Client: What surface does my antibody Fv cover on its target, the heme-degrading monooxygenase HmoA from Propionivibrio?
Target: MFKVILKRTVPAGKEKELLALVTQLRIGASGQEGYISGETLHNSAKPEEYVVISIWDSEKSWLDWLASEARIAVQTQIDELLGTPTICESYVYPHMTHTV
Starting heavy chain (HC) and light chain (LC): VH: QVQLQQSGAELMKPGASVKISCKSTGYIFAYYFTEWIKQRPGHGLEWIGEIFPGFNIINYNEKFKGKATFTADTSSNTAYMQLSSLTFEDSAVYYCARLVKYTKSDSNAYWGQGTSVTVSS VL: DIVMTQSPSSLSASLGGRVTITCKASQDIGNNVGWYQHRPGKGPRLLIHYFKKLQPGIPSRFSGGGSGRDYSFNISNLEPEDIATYYCLQYYSGSTFGGGTKLEIK

Backbone model:
């Protein structure tokens, strides 16, 4: 299990366009081998701060999607829309023997 | 036209550090992995690691952890590799490349011209 | 770390002949293998990706195959320009080159 957190700052008035592009990314990602789930949120106190949380079966599956032409085409549009980079953080579940 | 242009040859002494550059043109540098490959005289190719500049994702071959350090400057479309604590075994030609590593890609692979590093006393 | 064992380390063959180069992975790599050509005085060139997919502009006399841990690369109808060192590359987890095969033509 591999968890990815994508952070974006969305200027006022661009929320509808951003959400449309993030929806395109979600549709593309959902067709990839190893995609598990995704959700889009914004900070309750700072609504311009958006996050996308996605879960993949492996880092390999995430990297295959990250490098795909379909993702790059949409991310290019997001970068042009926002004018600021997307921040990516990735996480793995710690190895735990007592809870499983 | 995709090109990767590397910095020139380096003559170094043992124990020093060297920084090799790789400037990319013809594509959006931030959206692709840049790979680093070593070739010693009389030896084959050896993968050192890779960097994805847009998300600053860095993967090292375990053999090269502590030896190689990757950075990138997206404003100049330039990747860098620093080699530390040089020894004679670090004498090699070093390549940067954009490789084809994904099953759905129609992309081609592109290689820099190589940078020769010579470590001698 | 995935080890790629490439065989043979060198070959000598006649013009118009056929050669086969193999790579064995230390684990199943799910066909995530490419084949590269490195000619003297030139940079490396990708010939085949994803075990058998021929790159655009590469002659059909180059081919690849295999599955699981065992992969092969073939050159038929050998030409003088085929004098090179050939490498497999796995990219299932990190990346690993095979040891290389130096091809000479007599």
């Amino acid at each position: 299990m591999f968890k990815v957190i994508l952070k974006r700052t969305v200027p006022a008035g661009k929320e509808k366009e951003l959400l449309a592009l993030v929806t395109q990314l979600r549709i593309g990602a959902s067709g990839q081998e190893g995609y598990i789930s995704g959700e889009t949120l914004h900070n309750s106190a700072k609504p311009e701060e958006y996050v996308v949380i996605s879960i993949w079966d492996s880092e390999k599956s995430w990297l295959d999607w990250l490098a795909s032409e379909a993702r790059i085409a949409v991310q290019t549009q997001i970068d042009e829309l926002l004018g600021t980079p997307t921040i990516c953080e990735s996480y793995v579940y710690p190895h735990m023997t007592h809870t499983v | 036209q995709v090109q990767l242009q590397q910095s020139g040859a380096e003559l170094m002494k043992p124990g020093a550090s060297v920084k090799i550059s790789c400037k990319s043109t013809g594509y959006i540098f931030a959206y692709y992995f840049t790979e680093w490959i070593k070739q010693r005289p009389g030896h084959g190719l050896e993968w050192i690691g890779e960097i994805f500049p847009g998300f600053n994702i860095i993967n090292y071959n375990e053999k090269f952890k502590g030896k190689a350090t990757f950075t990138a400057d997206t404003s100049s479309n330039t990747a860098y590799m620093q080699l530390s604590s040089l020894t004679f075994e670090d004498s090699a030609v070093y390549y940067c490349a954009r490789l084809v590593k994904y099953t759905k890609s129609d992309s081609n692979a592109y290689w820099g011209q190589g940078t020769s590093v010579t470590v001698s006393s | 770390d995935i080890v790629m064992t490439q065989s043979p380390s060198s070959l000598s063959a006649s013009l118009g002949g056929r050669v086969t180069i193999t790579c064995k992975a230390s684990q199943d790599i799910g066909n995530n293998v490419g084949w590269y050509q490195h000619r003297p005085g030139k940079g490396p060139r990708l010939l085949i990706h994803y075990f058998k997919k021929l790159q655009p502009g590469i002659p059909s006399r180059f081919s690849g195959g295999g599955s699981g841990r065992d992969y092969s690369f073939n050159i038929s109808n050998l030409e003088p320009e085929d004098i090179a060192t050939y490498y497999c590359l796995q990219y299932y987890s990190g990346s690993t080159f095979g040891g290389g095969t130096k091809l000479e033509i007599k």

Consultant: Mostly a helical stretch from K60 to D79, with a nonpolar patch where target W62, L63 and L66 meet L6, T86 and C88. Numbering runs sequentially along each chain, without an antibody scheme. Every structure and binding change here is computed, and none is measured. Each variant is compared with the template, the best design so far.

Client: HC K101, in CDR-H3, only grazes target K60. Does predicted binding survive K101I intact?

Consultant: No, it weakens sharply, and the model cannot place the antibody reliably. So slight a contact doesn't explain that; perhaps a branched, nonpolar residue disturbs the loop.

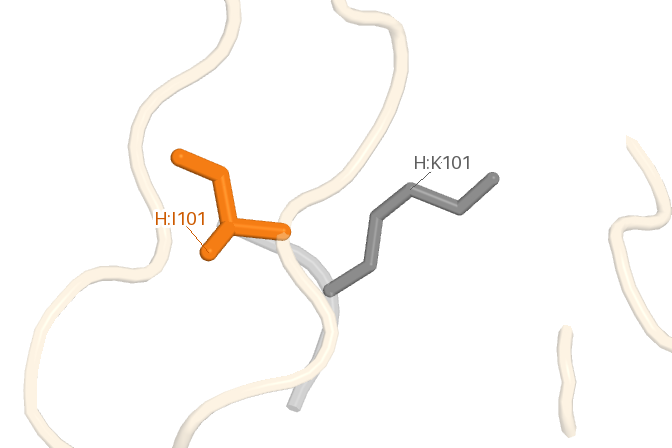
HC K101I, with no target residue near enough to draw; close-ups show the old side chain gray, the new one orange and target residues blue. Each close-up shows one of several predicted models, with close polar atoms joined by dashes; the text goes by what most predictions agree on, which may be fewer bonds.

Client: LC Y92, in CDR-L3, also brushes target K60. Any binding penalty from Y92W?

Consultant: None predicted, and no bonus either. Tryptophan does rest against K60, but the added contact seems worth little.

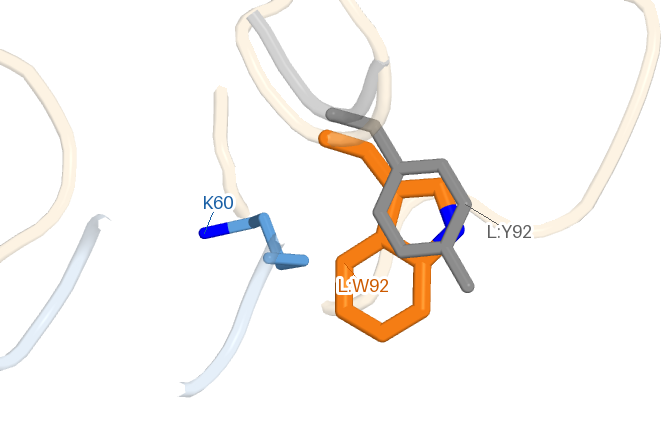
LC Y92W beside target K60.

Client: Statement: LC Y92S, removing that ring near target K60, would impair recognition. True?

Consultant: Not true; predicted recognition stays steady. Serine still skims K60, so the ring appears dispensable.

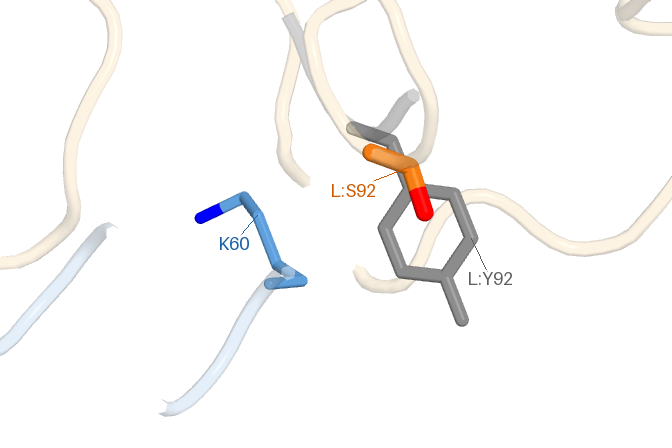
LC Y92S beside target K60.

Client: HC F33, in CDR-H1, lies against target L63 and L66. Would ordering F33Y give me a better binder?

Consultant: No, a far worse one by prediction, with no trustworthy bound arrangement. The added hydroxyl may crowd the leucines or be buried without a hydrogen-bond partner.

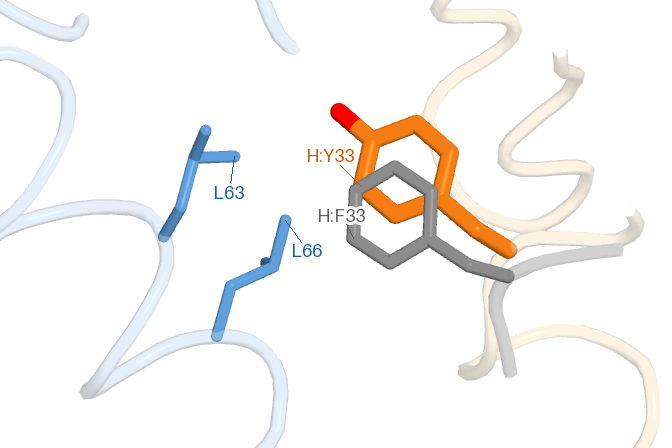
HC F33Y with target L63 and L66.

Client: Back to LC Y92, at the fringe of target K60. Would Y92H be considered affinity-maturing?

Consultant: No, predicted affinity stays flat. Histidine hardly reaches K60, and a new hydrogen bond elsewhere, from HC Y31 to target T76, brings no evident benefit. Position 92 seems tolerant of size and polarity, so the starting design remains the template.

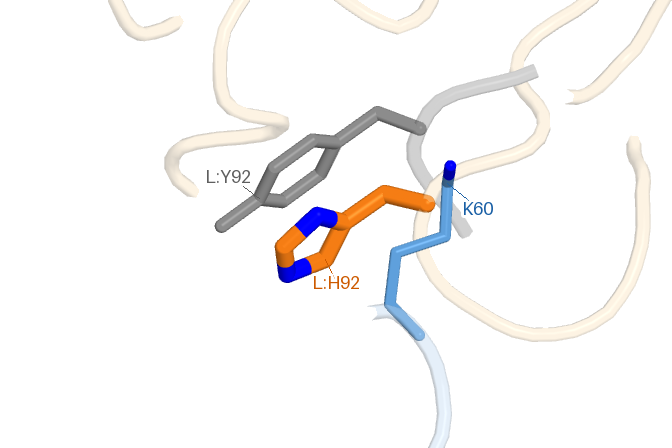
LC Y92H beside target K60.

Client: HC F55, in CDR-H2, nestles among target L6, W62, L66, T86 and C88. Does F55Y cost us anything?

Consultant: No, it gains predicted binding and becomes the template. The ring keeps those contacts except W62, tyrosine hydrogen-bonds to target R71, and HC Y31 now also leans on target D79. The hydroxyl probably helps because it finds a polar partner while the ring still covers the nonpolar patch.

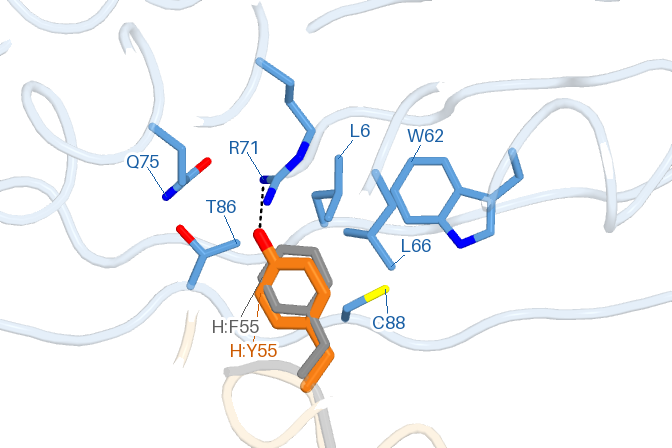
HC F55Y among target L6, W62, L66, R71, T86 and C88.

Client: HC F52, in the same loop, rests on target L66. Does binding survive F52D intact?

Consultant: No, it is predicted to weaken greatly, and no dependable complex emerges. Aspartate likely uncovers the leucine and puts a charge where it is costly to bury.

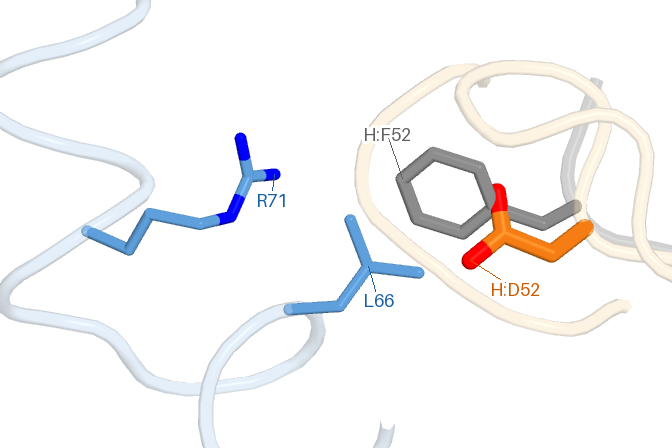
HC F52D, laid onto the template's pose, with target L66 and R71.

Client: LC S95, in CDR-L3, has no lasting contact with the target. Any penalty from S95A?

Consultant: None in the prediction, nor any bonus. Alanine stays clear of the target too. Elsewhere, HC Y32 gains a hydrogen bond to target E69 and HC Y31 stops packing against D79, with no apparent net effect.

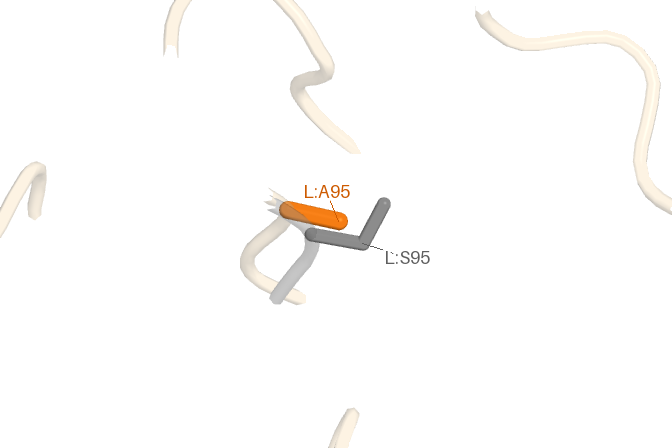
LC S95A, with no target residue near enough to draw.

Client: HC Y31, in CDR-H1, lies along target I72, T76 and D79 and hydrogen-bonds to D79. Statement: Y31N would impair recognition. True?

Consultant: True, modelled recognition is impaired. Asparagine keeps I72 and hydrogen-bonds to T76, but loses D79. It is probably too short to cover the same length of helix.

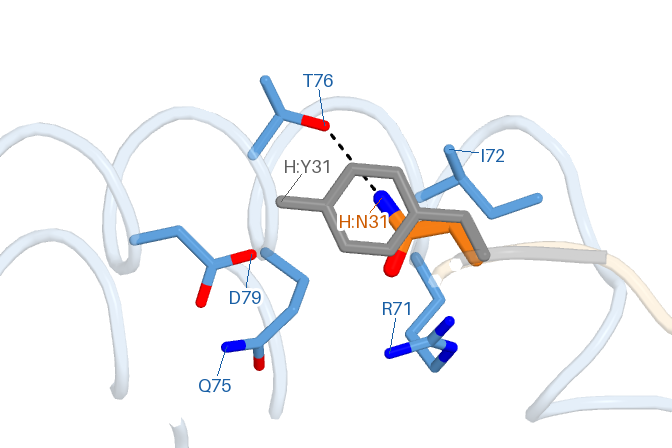
HC Y31N with target I72, T76 and D79.

Client: Would ordering HC Y31I, replacing that same tyrosine on target I72, T76 and D79, give me a better binder?

Consultant: No, a much worse predicted binder, whose placement is uncertain. Isoleucine lacks both the reach and a polar group. With the asparagine result, that suggests this site values a long side chain that can hydrogen-bond.

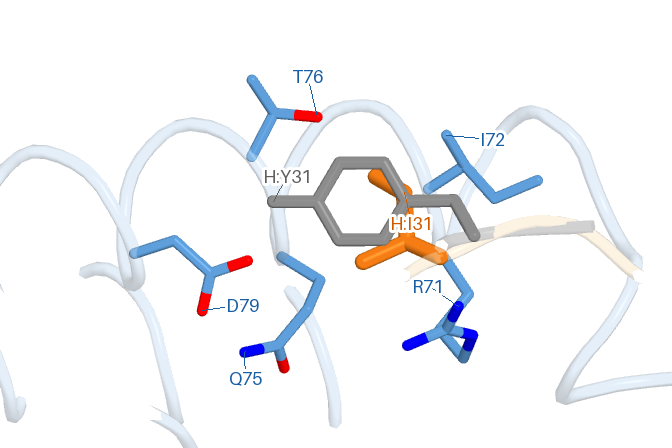
HC Y31I with target I72, T76 and D79.

Client: Its neighbor HC Y32 sits against target I72. Would Y32F count as affinity-maturing?

Consultant: No, it erodes predicted affinity. Phenylalanine keeps I72, though HC Y31 loses its packing against D79. The missing hydroxyl may matter because it can reach target E69, as in the LC S95A variant, but this template shows no steady bond there.

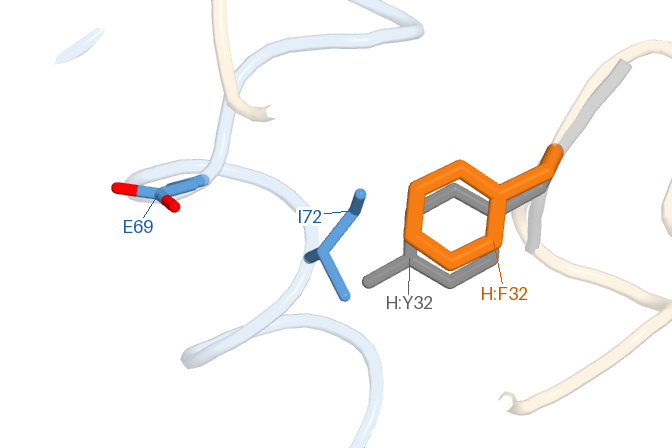
HC Y32F with target E69 and I72.

Client: HC F29, also in CDR-H1, makes no regular contact with the target. Does F29I cost us anything?

Consultant: No, computed binding improves, and the template now carries HC F55Y+F29I. Isoleucine makes no regular contact either, so contacts don't explain the gain. This position usually faces into the antibody and might adjust how the loop presents HC Y31, Y32 and F33.

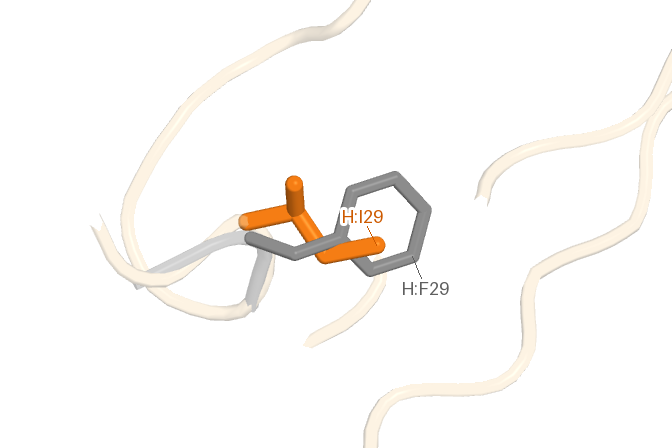
HC F29I, with no target residue near enough to draw.

Client: In this template, HC K101 hydrogen-bonds to target K60 through its backbone. Does binding survive K101I intact here?

Consultant: No, predicted binding again drops steeply, without a credible docked structure. Isoleucine has the same backbone groups, so I suspect an effect on loop shape, which would fit both templates.

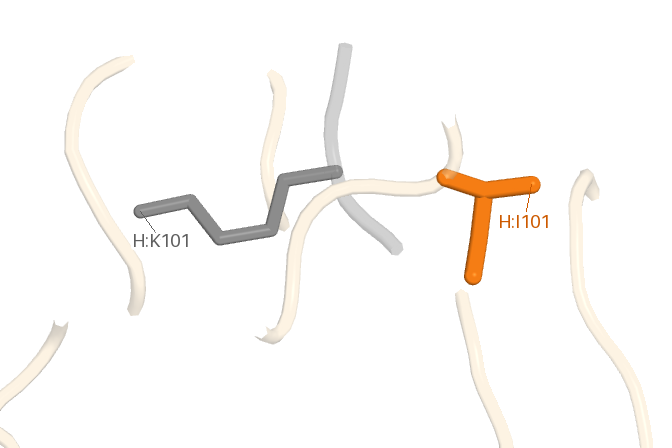
HC K101I, laid onto the template's pose, with no target residue near enough to draw.

Client: HC A30, in CDR-H1, has no consistent target contact. Any penalty from A30K?

Consultant: None expected, and no bonus. Lysine forms a salt bridge with target D79, but an exposed charge pair often barely repays the water and flexibility it gives up. The template keeps alanine.

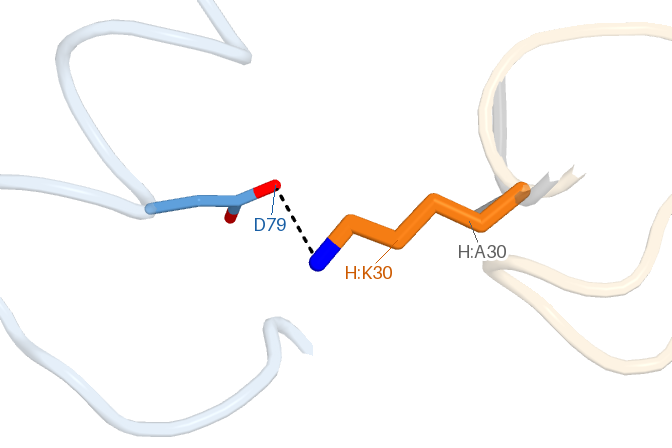
HC A30K with target D79.

Client: HC N108, in CDR-H3, doesn't steadily touch the target. Statement: N108E would impair recognition. True?

Consultant: Not true; recognition holds steady in the model. Glutamate also stays out of contact, which is presumably why its charge is tolerated.

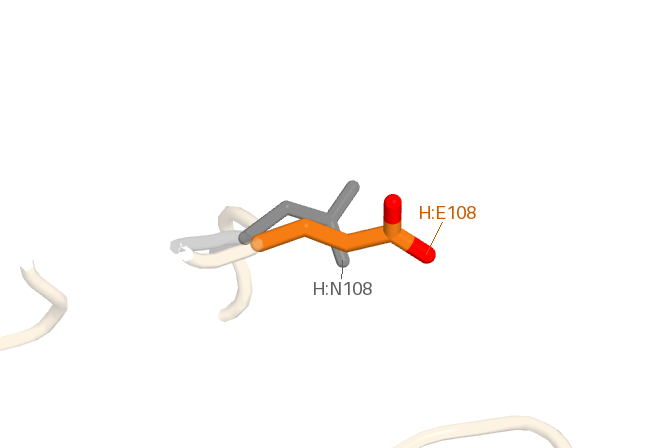
HC N108E, with no target residue near enough to draw.

Client: HC Y102, in that loop, lies over target L63 and A67. Would ordering Y102H give me a better binder?

Consultant: No, a predicted equivalent, so tyrosine stays. Histidine keeps A67 and gives up L63, while touching and hydrogen-bonding to target D64. The polar gain may offset the nonpolar loss.

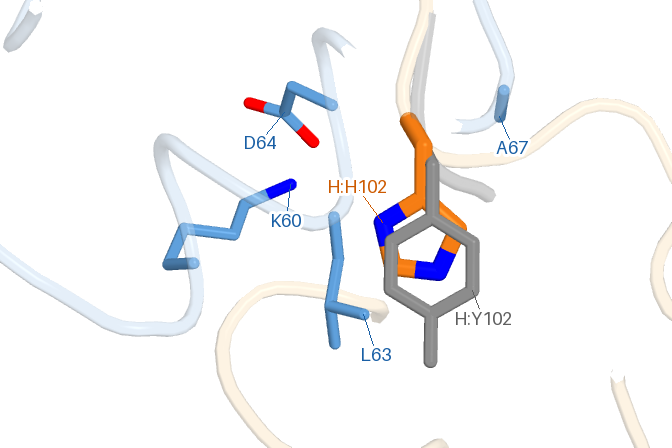
HC Y102H with target L63, D64 and A67.

Client: HC Y55 now covers target L6, W62, L66, T86 and C88 and hydrogen-bonds to R71. Would Y55S be considered affinity-maturing?

Consultant: No, it severely erodes predicted affinity. Serine touches only C88. A hydroxyl apparently helps here only with a ring to fill the patch and carry it to R71.

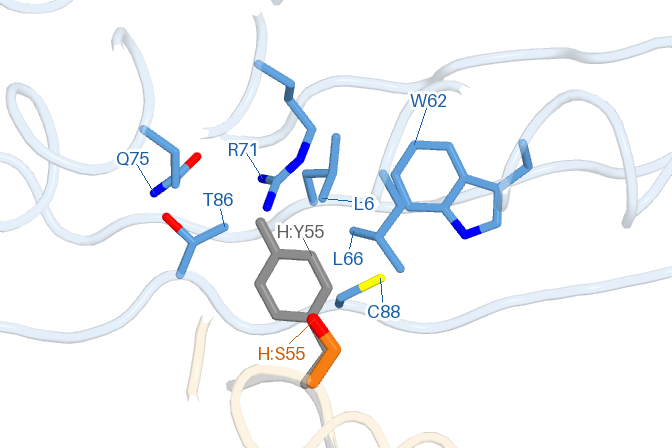
HC Y55S among target L6, W62, L66, R71, T86 and C88.

Client: Which design comes out best overall?

Consultant: HC F29I+F55Y, with the LC unchanged. It is predicted to bind far better than the start, and its interface is modelled with confidence.
Final sequences: VH: QVQLQQSGAELMKPGASVKISCKSTGYIIAYYFTEWIKQRPGHGLEWIGEIFPGYNIINYNEKFKGKATFTADTSSNTAYMQLSSLTFEDSAVYYCARLVKYTKSDSNAYWGQGTSVTVSS VL: DIVMTQSPSSLSASLGGRVTITCKASQDIGNNVGWYQHRPGKGPRLLIHYFKKLQPGIPSRFSGGGSGRDYSFNISNLEPEDIATYYCLQYYSGSTFGGGTKLEIK

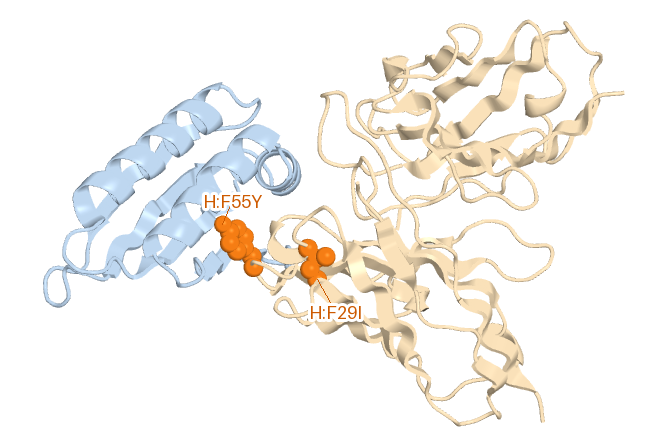
The final complex, target pale blue and binder pale orange, with the side chains that differ from the start as orange spheres.

Client: So what does this target want from a binder?

Consultant: The predictions favor aromatic rings over its nonpolar surface: phenylalanine at HC 33 and 52 against target L66, and tyrosine at HC 55, filling the adjoining patch and reaching R71. They also favor tyrosines at HC 31 and 32, which cover target I72 and hydrogen-bond to D79 and E69 respectively. Behind that face, they prefer isoleucine to phenylalanine at HC 29.

In CDR-H3, they favor keeping lysine at HC 101 and accept tyrosine or histidine at 102. The final model also pairs HC K104 with target E33, and LC N32 and the LC Y91 backbone with target K60, though no variant tests those residues.

They disfavor shrinking HC 31 or 55, adding a hydroxyl at 33, removing one at 32, aspartate at 52 and isoleucine at 101. The changes tried at LC 92 and 95 and HC 30 and 108 leave predicted binding level, even when they add a contact.